# Reshaping a minibinder for an HPt domain

How does a small protein grip a helical surface where greasy side chains lie among carboxylates and exposed backbone? Covering nonpolar atoms is favorable, but neighboring polar groups lose their water and need new partners. Our target, an HPt domain-containing protein from Hyphomonadaceae, poses this problem to a 65-residue minibinder.

Target: MTETFALLDREHLKAMTGGDNDLAVEVIEIFRHQAEIWSRMLDPHAEASQWADAAHTLKGASLGIGAILLASKCEKAEKAGRSETPPSVTAAAVMISDIKDALGETLEEVAQVLYEFTSSPPRRAS

Starting binder: RREFFRKMFEYYQESLRRVAKTMTKKQAKILIKFLLNQLKYEFDLDDEELEEIEEIFEEIVKEAQ

The predicted pose of the binder on its target:
Amino acid sequence: MTETFALLDREHLKAMTGGDNDLAVEVIEIFRHQAEIWSRMLDPHAEASQWADAAHTLKGASLGIGAILLASKCEKAEKAGRSETPPSVTAAAVMISDIKDALGETLEEVAQVLYEFTSSPPRRAS
Amino acid sequence: RREFFRKMFEYYQESLRRVAKTMTKKQAKILIKFLLNQLKYEFDLDDEELEEIEEIFEEIVKEAQ
Repeated sequence: MTETFALLDREHLKAMTGGDNDLAVEVIEIFRHQAEIWSRMLDPHAEASQWADAAHTLKGASLGIGAILLASKCEKAEKAGRSETPPSVTAAAVMISDIKDALGETLEEVAQVLYEFTSSPPRRAS
Repeated sequence: RREFFRKMFEYYQESLRRVAKTMTKKQAKILIKFLLNQLKYEFDLDDEELEEIEEIFEEIVKEAQ
């Protein structure tokens, strides 16, 4: 029906970590911290350059873990905020709400991945 | 702006200090590569800049281990 992106490309995450669950946990934790910081700067009442910068940075963090849907929402907002005629506060609020909704879904997905990884049988100490 | 770079770079250094004691050298190299790619994406860093940052990250891991 609608064209949609996956919430999380788990094959990307597996490939970049070499299938190492402990490393994947740390990469995901870095993402969650970055998302917390940059989502606070997504304020539609701030200057468009500021929330566009925050969207750009969140897009990069999202791509780093394979959060493709979130990255697509961030890209849309970044492009709008950097245009010659930035959107109204109302239009910006809609795009930022879309980002925050996608972020919430992504955070639930990565929490499930973390739960699965930390519930795996322990490996021998390296 | 430059404050974004500083915030990301400082956080990545803290993250490496936190995790380096429990990671193997192989794991640390992969994590450093991931962090460098994130910085390159955000700030369009050239190879020389990336090499300087990589040395800083590697020293942090070395000192923690």

All structures and outcomes here are computed, so read them as plausible estimates rather than measurements. Each trial makes substitutions in the template, the best binder so far.

## Trial 1: p.Ile30Tyr, p.Tyr41Phe

Do p.Ile30Tyr and p.Tyr41Phe make a better or worse binder?

Prediction: A worse binder.

On binder helix 2, Tyr30 keeps isoleucine's contact with target Leu23 and adds Met16, Thr17 and Gly18. Binder Phe41 still packs but, lacking a hydroxyl, loses the hydrogen bond to target Lys59. Either substitution could be responsible.

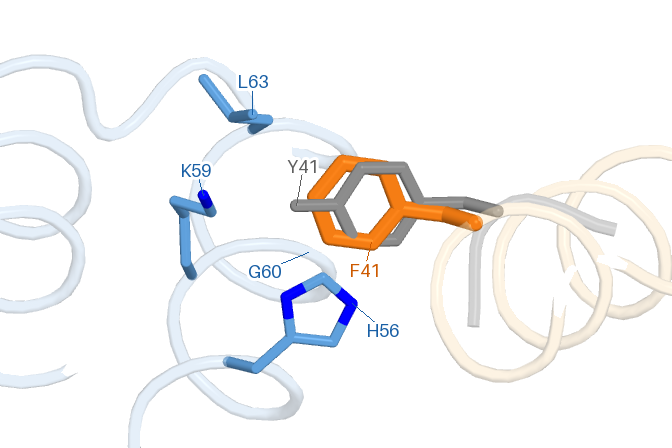
p.Tyr41Phe (old side chain gray, new orange) beside target His56, Lys59, Gly60 and Leu63 (blue). In every panel, a dashed line is a polar contact in that particular model; a bond that most other predictions lack is treated as absent in the text.

## Trial 2: p.Lys7Met, p.Met23Phe

Would a variant with p.Lys7Met and p.Met23Phe outcompete the template?

Prediction: Yes, plausibly. Both carry forward.

On binder helix 1, position 7 shifts from target Trp38 to Ile37 and Met41. Binder loop position 23 moves from target Glu26 to Asp22 and Leu23. Both now meet nonpolar partners, which may explain the gain.

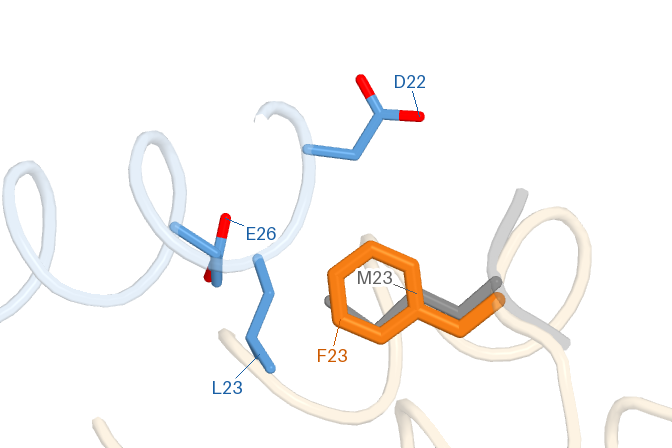
p.Met23Phe beside target Asp22, Leu23 and Glu26.

## Trial 3: p.Leu31Phe, p.Leu35Lys, p.Gln38His

With p.Leu31Phe, p.Leu35Lys and p.Gln38His, is the complex more or less stable?

Prediction: Much less stable.

On the template's helix 2, Leu31 touches target Leu23 and Glu26, Leu35 grazes target Ile30, and Gln38 hydrogen-bonds to target Gly60's backbone. The variant cannot be placed reliably, so crowding or buried charge is only a guess.

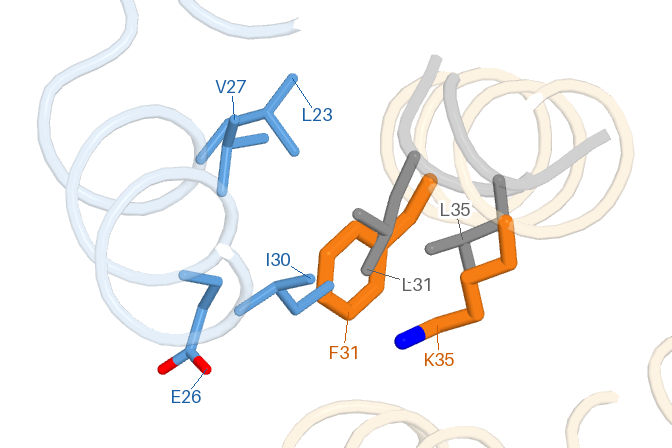
p.Leu31Phe and p.Leu35Lys beside target Leu23, Glu26, Val27 and Ile30.

## Trial 4: p.Phe4Met, p.Leu35Met

Would a variant with p.Phe4Met and p.Leu35Met bind better or worse than the template?

Prediction: About the same.

On binder helix 1, Met4 keeps phenylalanine's contacts with target Trp38 and Asp53 and trades Met41 for Thr57, suggesting that a flexible hydrophobe can replace the ring. Binder position 35 still only brushes target Ile30.

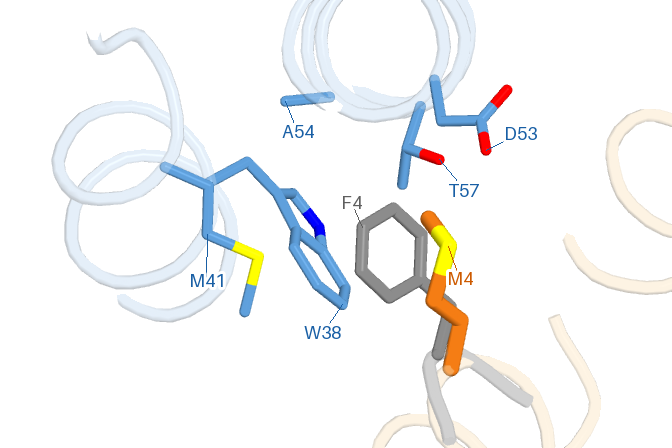
p.Phe4Met beside target Trp38, Met41, Asp53 and Thr57.

## Trial 5: p.Ser15Tyr, p.Glu42Gln

Do p.Ser15Tyr and p.Glu42Gln gain or lose affinity?

Prediction: Neither.

Binder Tyr15, on helix 1, preserves serine's hydrogen bond to target Glu26. Binder Gln42, on helix 2, bonds to target Gln34 and the His56 and Thr57 backbones, where glutamate bonds only to Thr57. Packing lost at binder Met7 and Tyr12 may offset this.

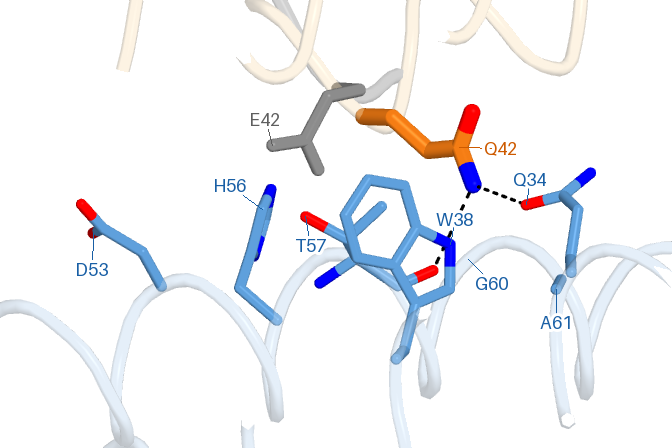
p.Glu42Gln beside target Gln34, His56 and Thr57.

## Trial 6: p.Tyr11Ser, p.Tyr41Ser

Is the binder better or worse with p.Tyr11Ser and p.Tyr41Ser?

Prediction: It stays comparable.

Binder position 11, on helix 1, exchanges packing against target Ile30 and His33 for a hydrogen bond to Gln34. Binder Ser41 lets go of target His56, Lys59 and Gly60. New contacts elsewhere perhaps compensate for the missing rings.

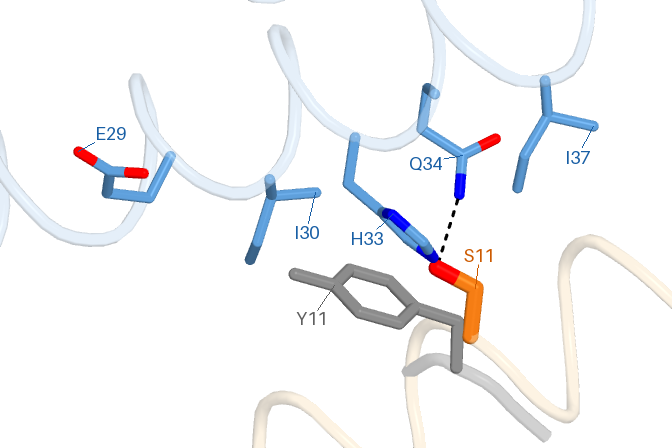
p.Tyr11Ser beside target Ile30, His33 and Gln34.

## Trial 7: p.Met7Trp, p.Leu35Met, p.Tyr41Trp

Could p.Met7Trp, p.Leu35Met and p.Tyr41Trp together beat the template?

Prediction: No, the variant would plausibly lose.

Binder Trp41 retains tyrosine's partners and adds target Leu63, while binder Met35 remains peripheral. Binder Trp7, however, loses target Ile37 and Met41, possibly because a rigid indole cannot follow methionine's path.

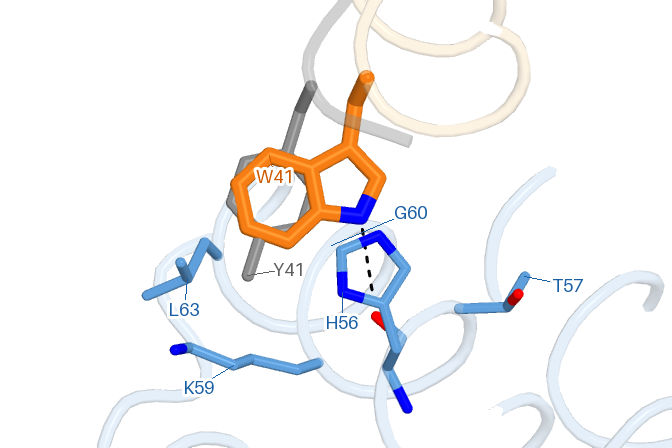
p.Tyr41Trp beside target His56, Lys59, Gly60 and Leu63.

## Trial 8: p.Phe23Leu, p.Phe34Lys

Do p.Phe23Leu and p.Phe34Lys leave the complex more or less stable?

Prediction: Far less stable.

Template Phe23 covers target Asp22 and Leu23, and template Phe34, on helix 2, covers target Met16, Val27 and Gly64. Lysine's charge probably suits that nonpolar patch poorly, though the variant yields no trustworthy arrangement to inspect.

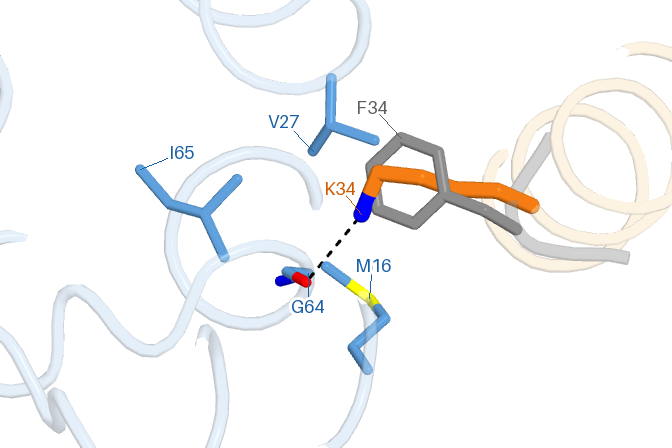
p.Phe34Lys beside target Met16, Val27 and Gly64.

## Trial 9: p.Phe4Met, p.Tyr12Phe, p.Glu42Asn

Is binding better or worse with p.Phe4Met, p.Tyr12Phe and p.Glu42Asn?

Prediction: Better. All three enter the template.

Binder Met4 again trades target Met41 for Thr57. Binder Phe12, on helix 1, and Asn42 keep their packing but drop hydrogen bonds to target Gln34 and Thr57, respectively. Shedding a hydroxyl and a charge may make burial cheaper, but no substitution earns individual credit.

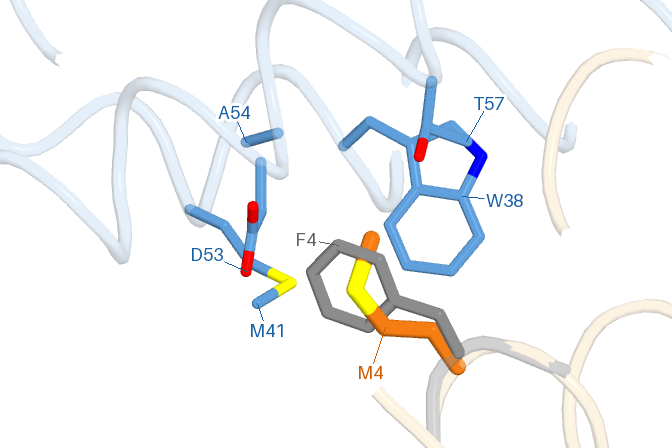
p.Phe4Met beside target Trp38, Met41, Asp53 and Thr57.

## Trial 10: p.Met4Arg, p.Gln27Arg, p.Asp44Gly

Does affinity rise or fall with p.Met4Arg, p.Gln27Arg and p.Asp44Gly?

Prediction: It holds roughly steady.

Binder Arg4 forms a salt bridge with target Asp53 but loses Thr57. Binder Arg27, on helix 2, replaces a hydrogen bond to target Asp20 with bridges to Asp20 and Asp22. Binder loop position 44 stays unengaged. The bridges may merely repay the cost of displacing water.

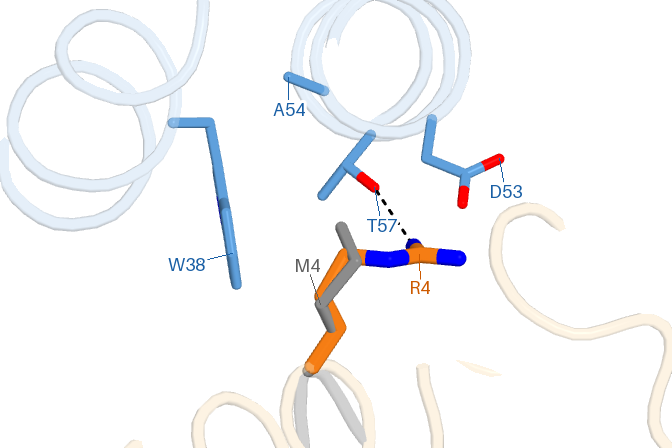
p.Met4Arg beside target Trp38, Asp53 and Thr57.

## Trial 11: p.Tyr11His, p.Val19Lys

Do p.Tyr11His and p.Val19Lys improve or worsen the binder?

Prediction: Neither; it remains comparable.

On binder helix 1, His11 keeps tyrosine's packing and adds a hydrogen bond to target His33. Binder Lys19, like valine, rests against target Glu26 without a salt bridge. Meanwhile, binder Leu31 loses target Leu23.

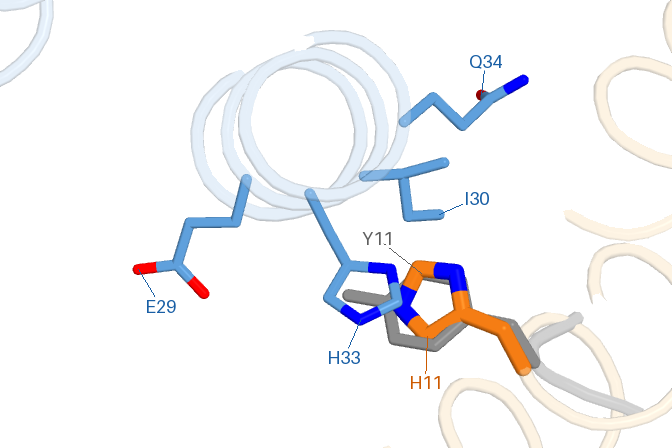
p.Tyr11His beside target Ile30 and His33.

## Trial 12: p.Phe12Leu, p.Ser15Trp, p.Phe23Ser

Would a variant with p.Phe12Leu, p.Ser15Trp and p.Phe23Ser outcompete the template?

Prediction: No, it would plausibly lose badly.

Binder Trp15 adds packing against target Glu26, but binder Leu12 loses target Gln34, and binder Ser23 abandons target Asp22 and Leu23. One new ring apparently cannot replace the two removed.

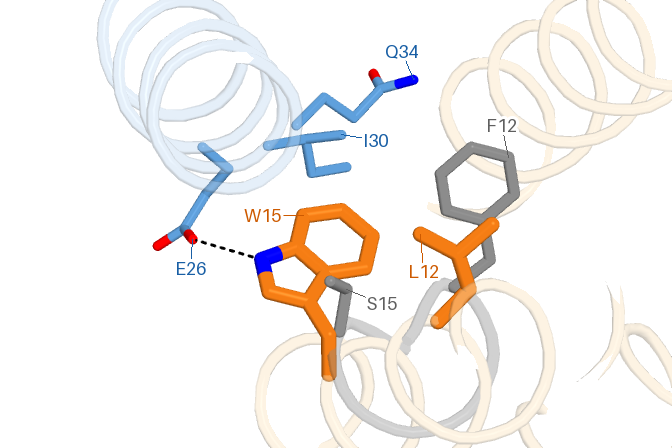
p.Ser15Trp and p.Phe12Leu beside target Glu26, Ile30 and Gln34.

## Trial 13: p.Met8Glu, p.Ala28Leu

Would p.Met8Glu and p.Ala28Leu make the complex more or less stable?

Prediction: More stable. Both are kept.

On binder helix 1, Glu8 retains methionine's packing against target Trp38 and adds hydrogen bonds to Gln34 and Trp38, whose NH groups suit a carboxylate. Binder position 28 has no lasting target contact either way, though leucine might steady helix 2.

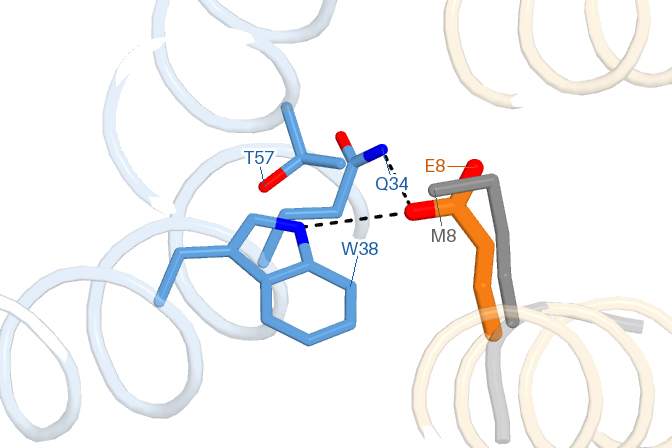
p.Met8Glu beside target Gln34, Trp38 and Thr57.

## Trial 14: p.Ile30Phe, p.Tyr41Pro

Does a variant with p.Ile30Phe and p.Tyr41Pro bind better or worse?

Prediction: Far worse than the template.

Binder Phe30 adds target Met16 to its Leu23 contact. Binder Pro41 loses tyrosine's packing and its bond to target Lys59, keeping only a backbone bond to His56. Lacking an amide hydrogen, proline may also distort helix 2.

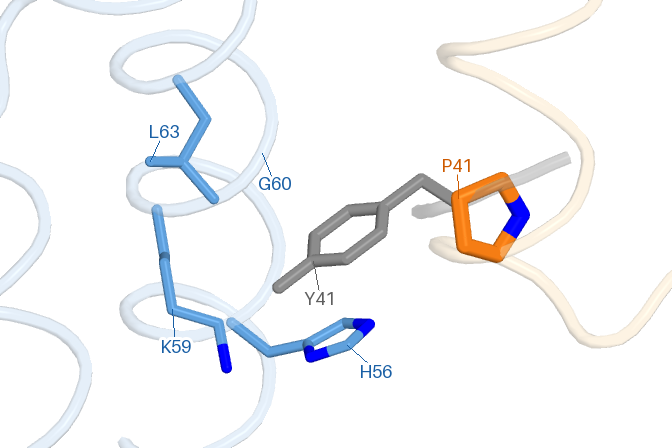
p.Tyr41Pro beside target His56, Lys59, Gly60 and Leu63.

## Trial 15: p.Phe23Arg, p.Tyr41Asp

Is affinity gained or lost with p.Phe23Arg and p.Tyr41Asp?

Prediction: Much is lost.

Binder Arg23 only skims target Asp22, where phenylalanine covers Asp22, Leu23 and Glu26. Binder Asp41 gives up packing against target His56, Lys59, Gly60 and Leu63. Complementary charges seem a poor exchange for these rings.

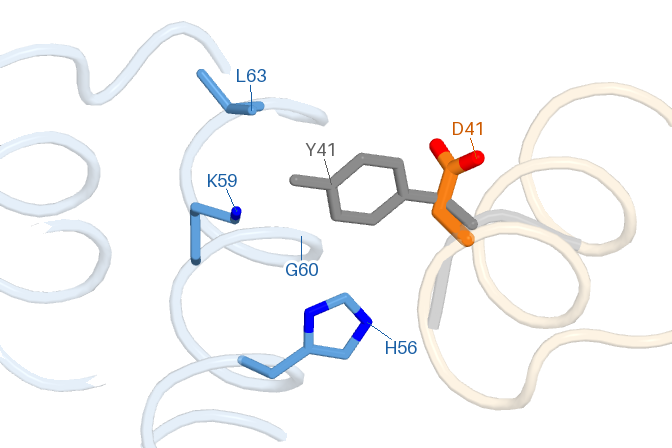
p.Tyr41Asp beside target His56, Lys59, Gly60 and Leu63.

## Trial 16: p.Met7Leu, p.Ile30Phe, p.Phe34Asn

Do p.Met7Leu, p.Ile30Phe and p.Phe34Asn yield a better or worse binder?

Prediction: A much worse one.

Binder position 7 stays marginal, and binder Phe30 again reaches target Met16. Binder Asn34 bonds to target Gly64's backbone but loses Val27, probably leaving nonpolar surface poorly covered. Hydrogen bonds to target Trp38 and Gly60 also disappear.

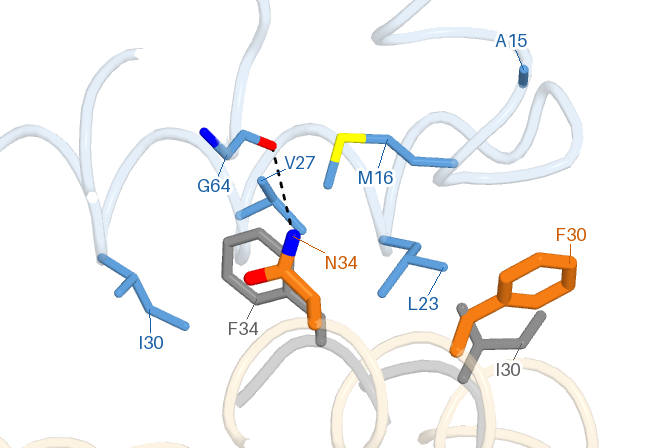
p.Phe34Asn and p.Ile30Phe beside target Met16, Leu23, Val27 and Gly64.

## Trial 17: p.Arg1Ser, p.Lys25Glu

Would p.Arg1Ser and p.Lys25Glu let the variant outcompete the template?

Prediction: Plausibly, yes. Both carry forward.

Before and after, the binder's first residue only grazes target Asp53, and position 25, on helix 2, makes no persistent contact. Binder Leu31 regains target Glu26, but the contacts hardly explain the result. Reduced positive charge might help the binder's own fold.

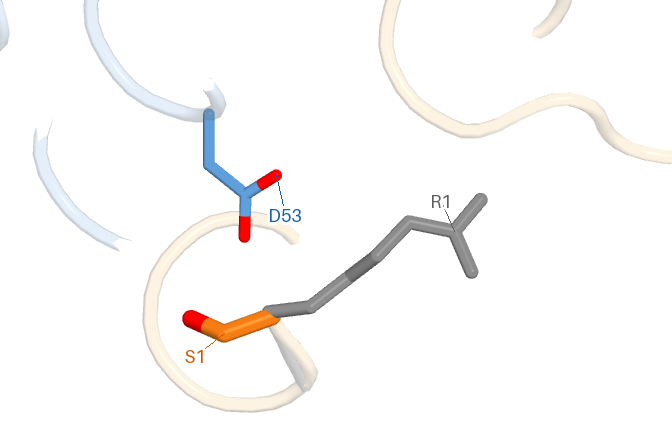
p.Arg1Ser beside target Asp53.

## What this target wants

Trial 17 gives the best design, predicted to bind far better than the starting one: SREMFRMEFEYFQESLRRVAKTFTEKQLKILIKFLLNQLKYNFDLDDEELEEIEEIFEEIVKEAQ

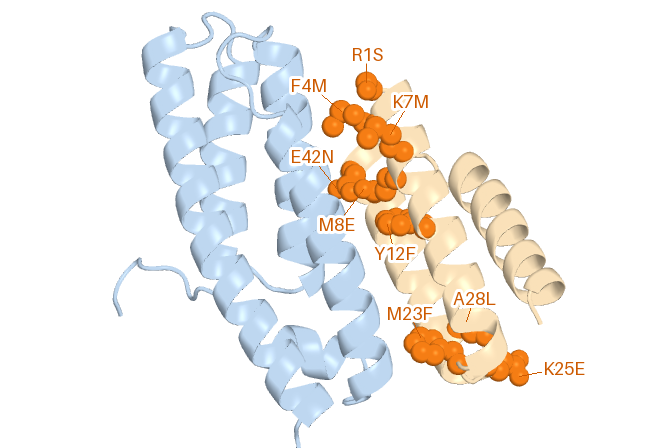
The final complex, with the target pale blue, the binder pale orange and substituted side chains as orange spheres.

The predictions favor nonpolar coverage: binder Phe34 over target Met16, Val27 and Gly64; binder Phe23, Ile30 and Leu31 around target Leu23; and binder Phe12 against target Ile30. Near target Trp38 and Met41, they favor methionine at binder position 7 and accept methionine or phenylalanine at 4.

The favored polar residues have matching partners: binder Glu8 with target Gln34 and Trp38, binder Gln38 with target Gln34 and Gly60, and binder Ser15 and Arg18 with target Glu26. Binder Tyr41 and neutral Asn42 lie along target His56 to Leu63, although serines at binder positions 11 and 41 are tolerated together.

The predictions disfavor variants that replace binder Phe23 or Phe34, put aromatics at 30, or put proline or aspartate at 41, and extra salt bridges bring no evident benefit. Because substitutions always arrive in groups, these position-by-position preferences remain inferences.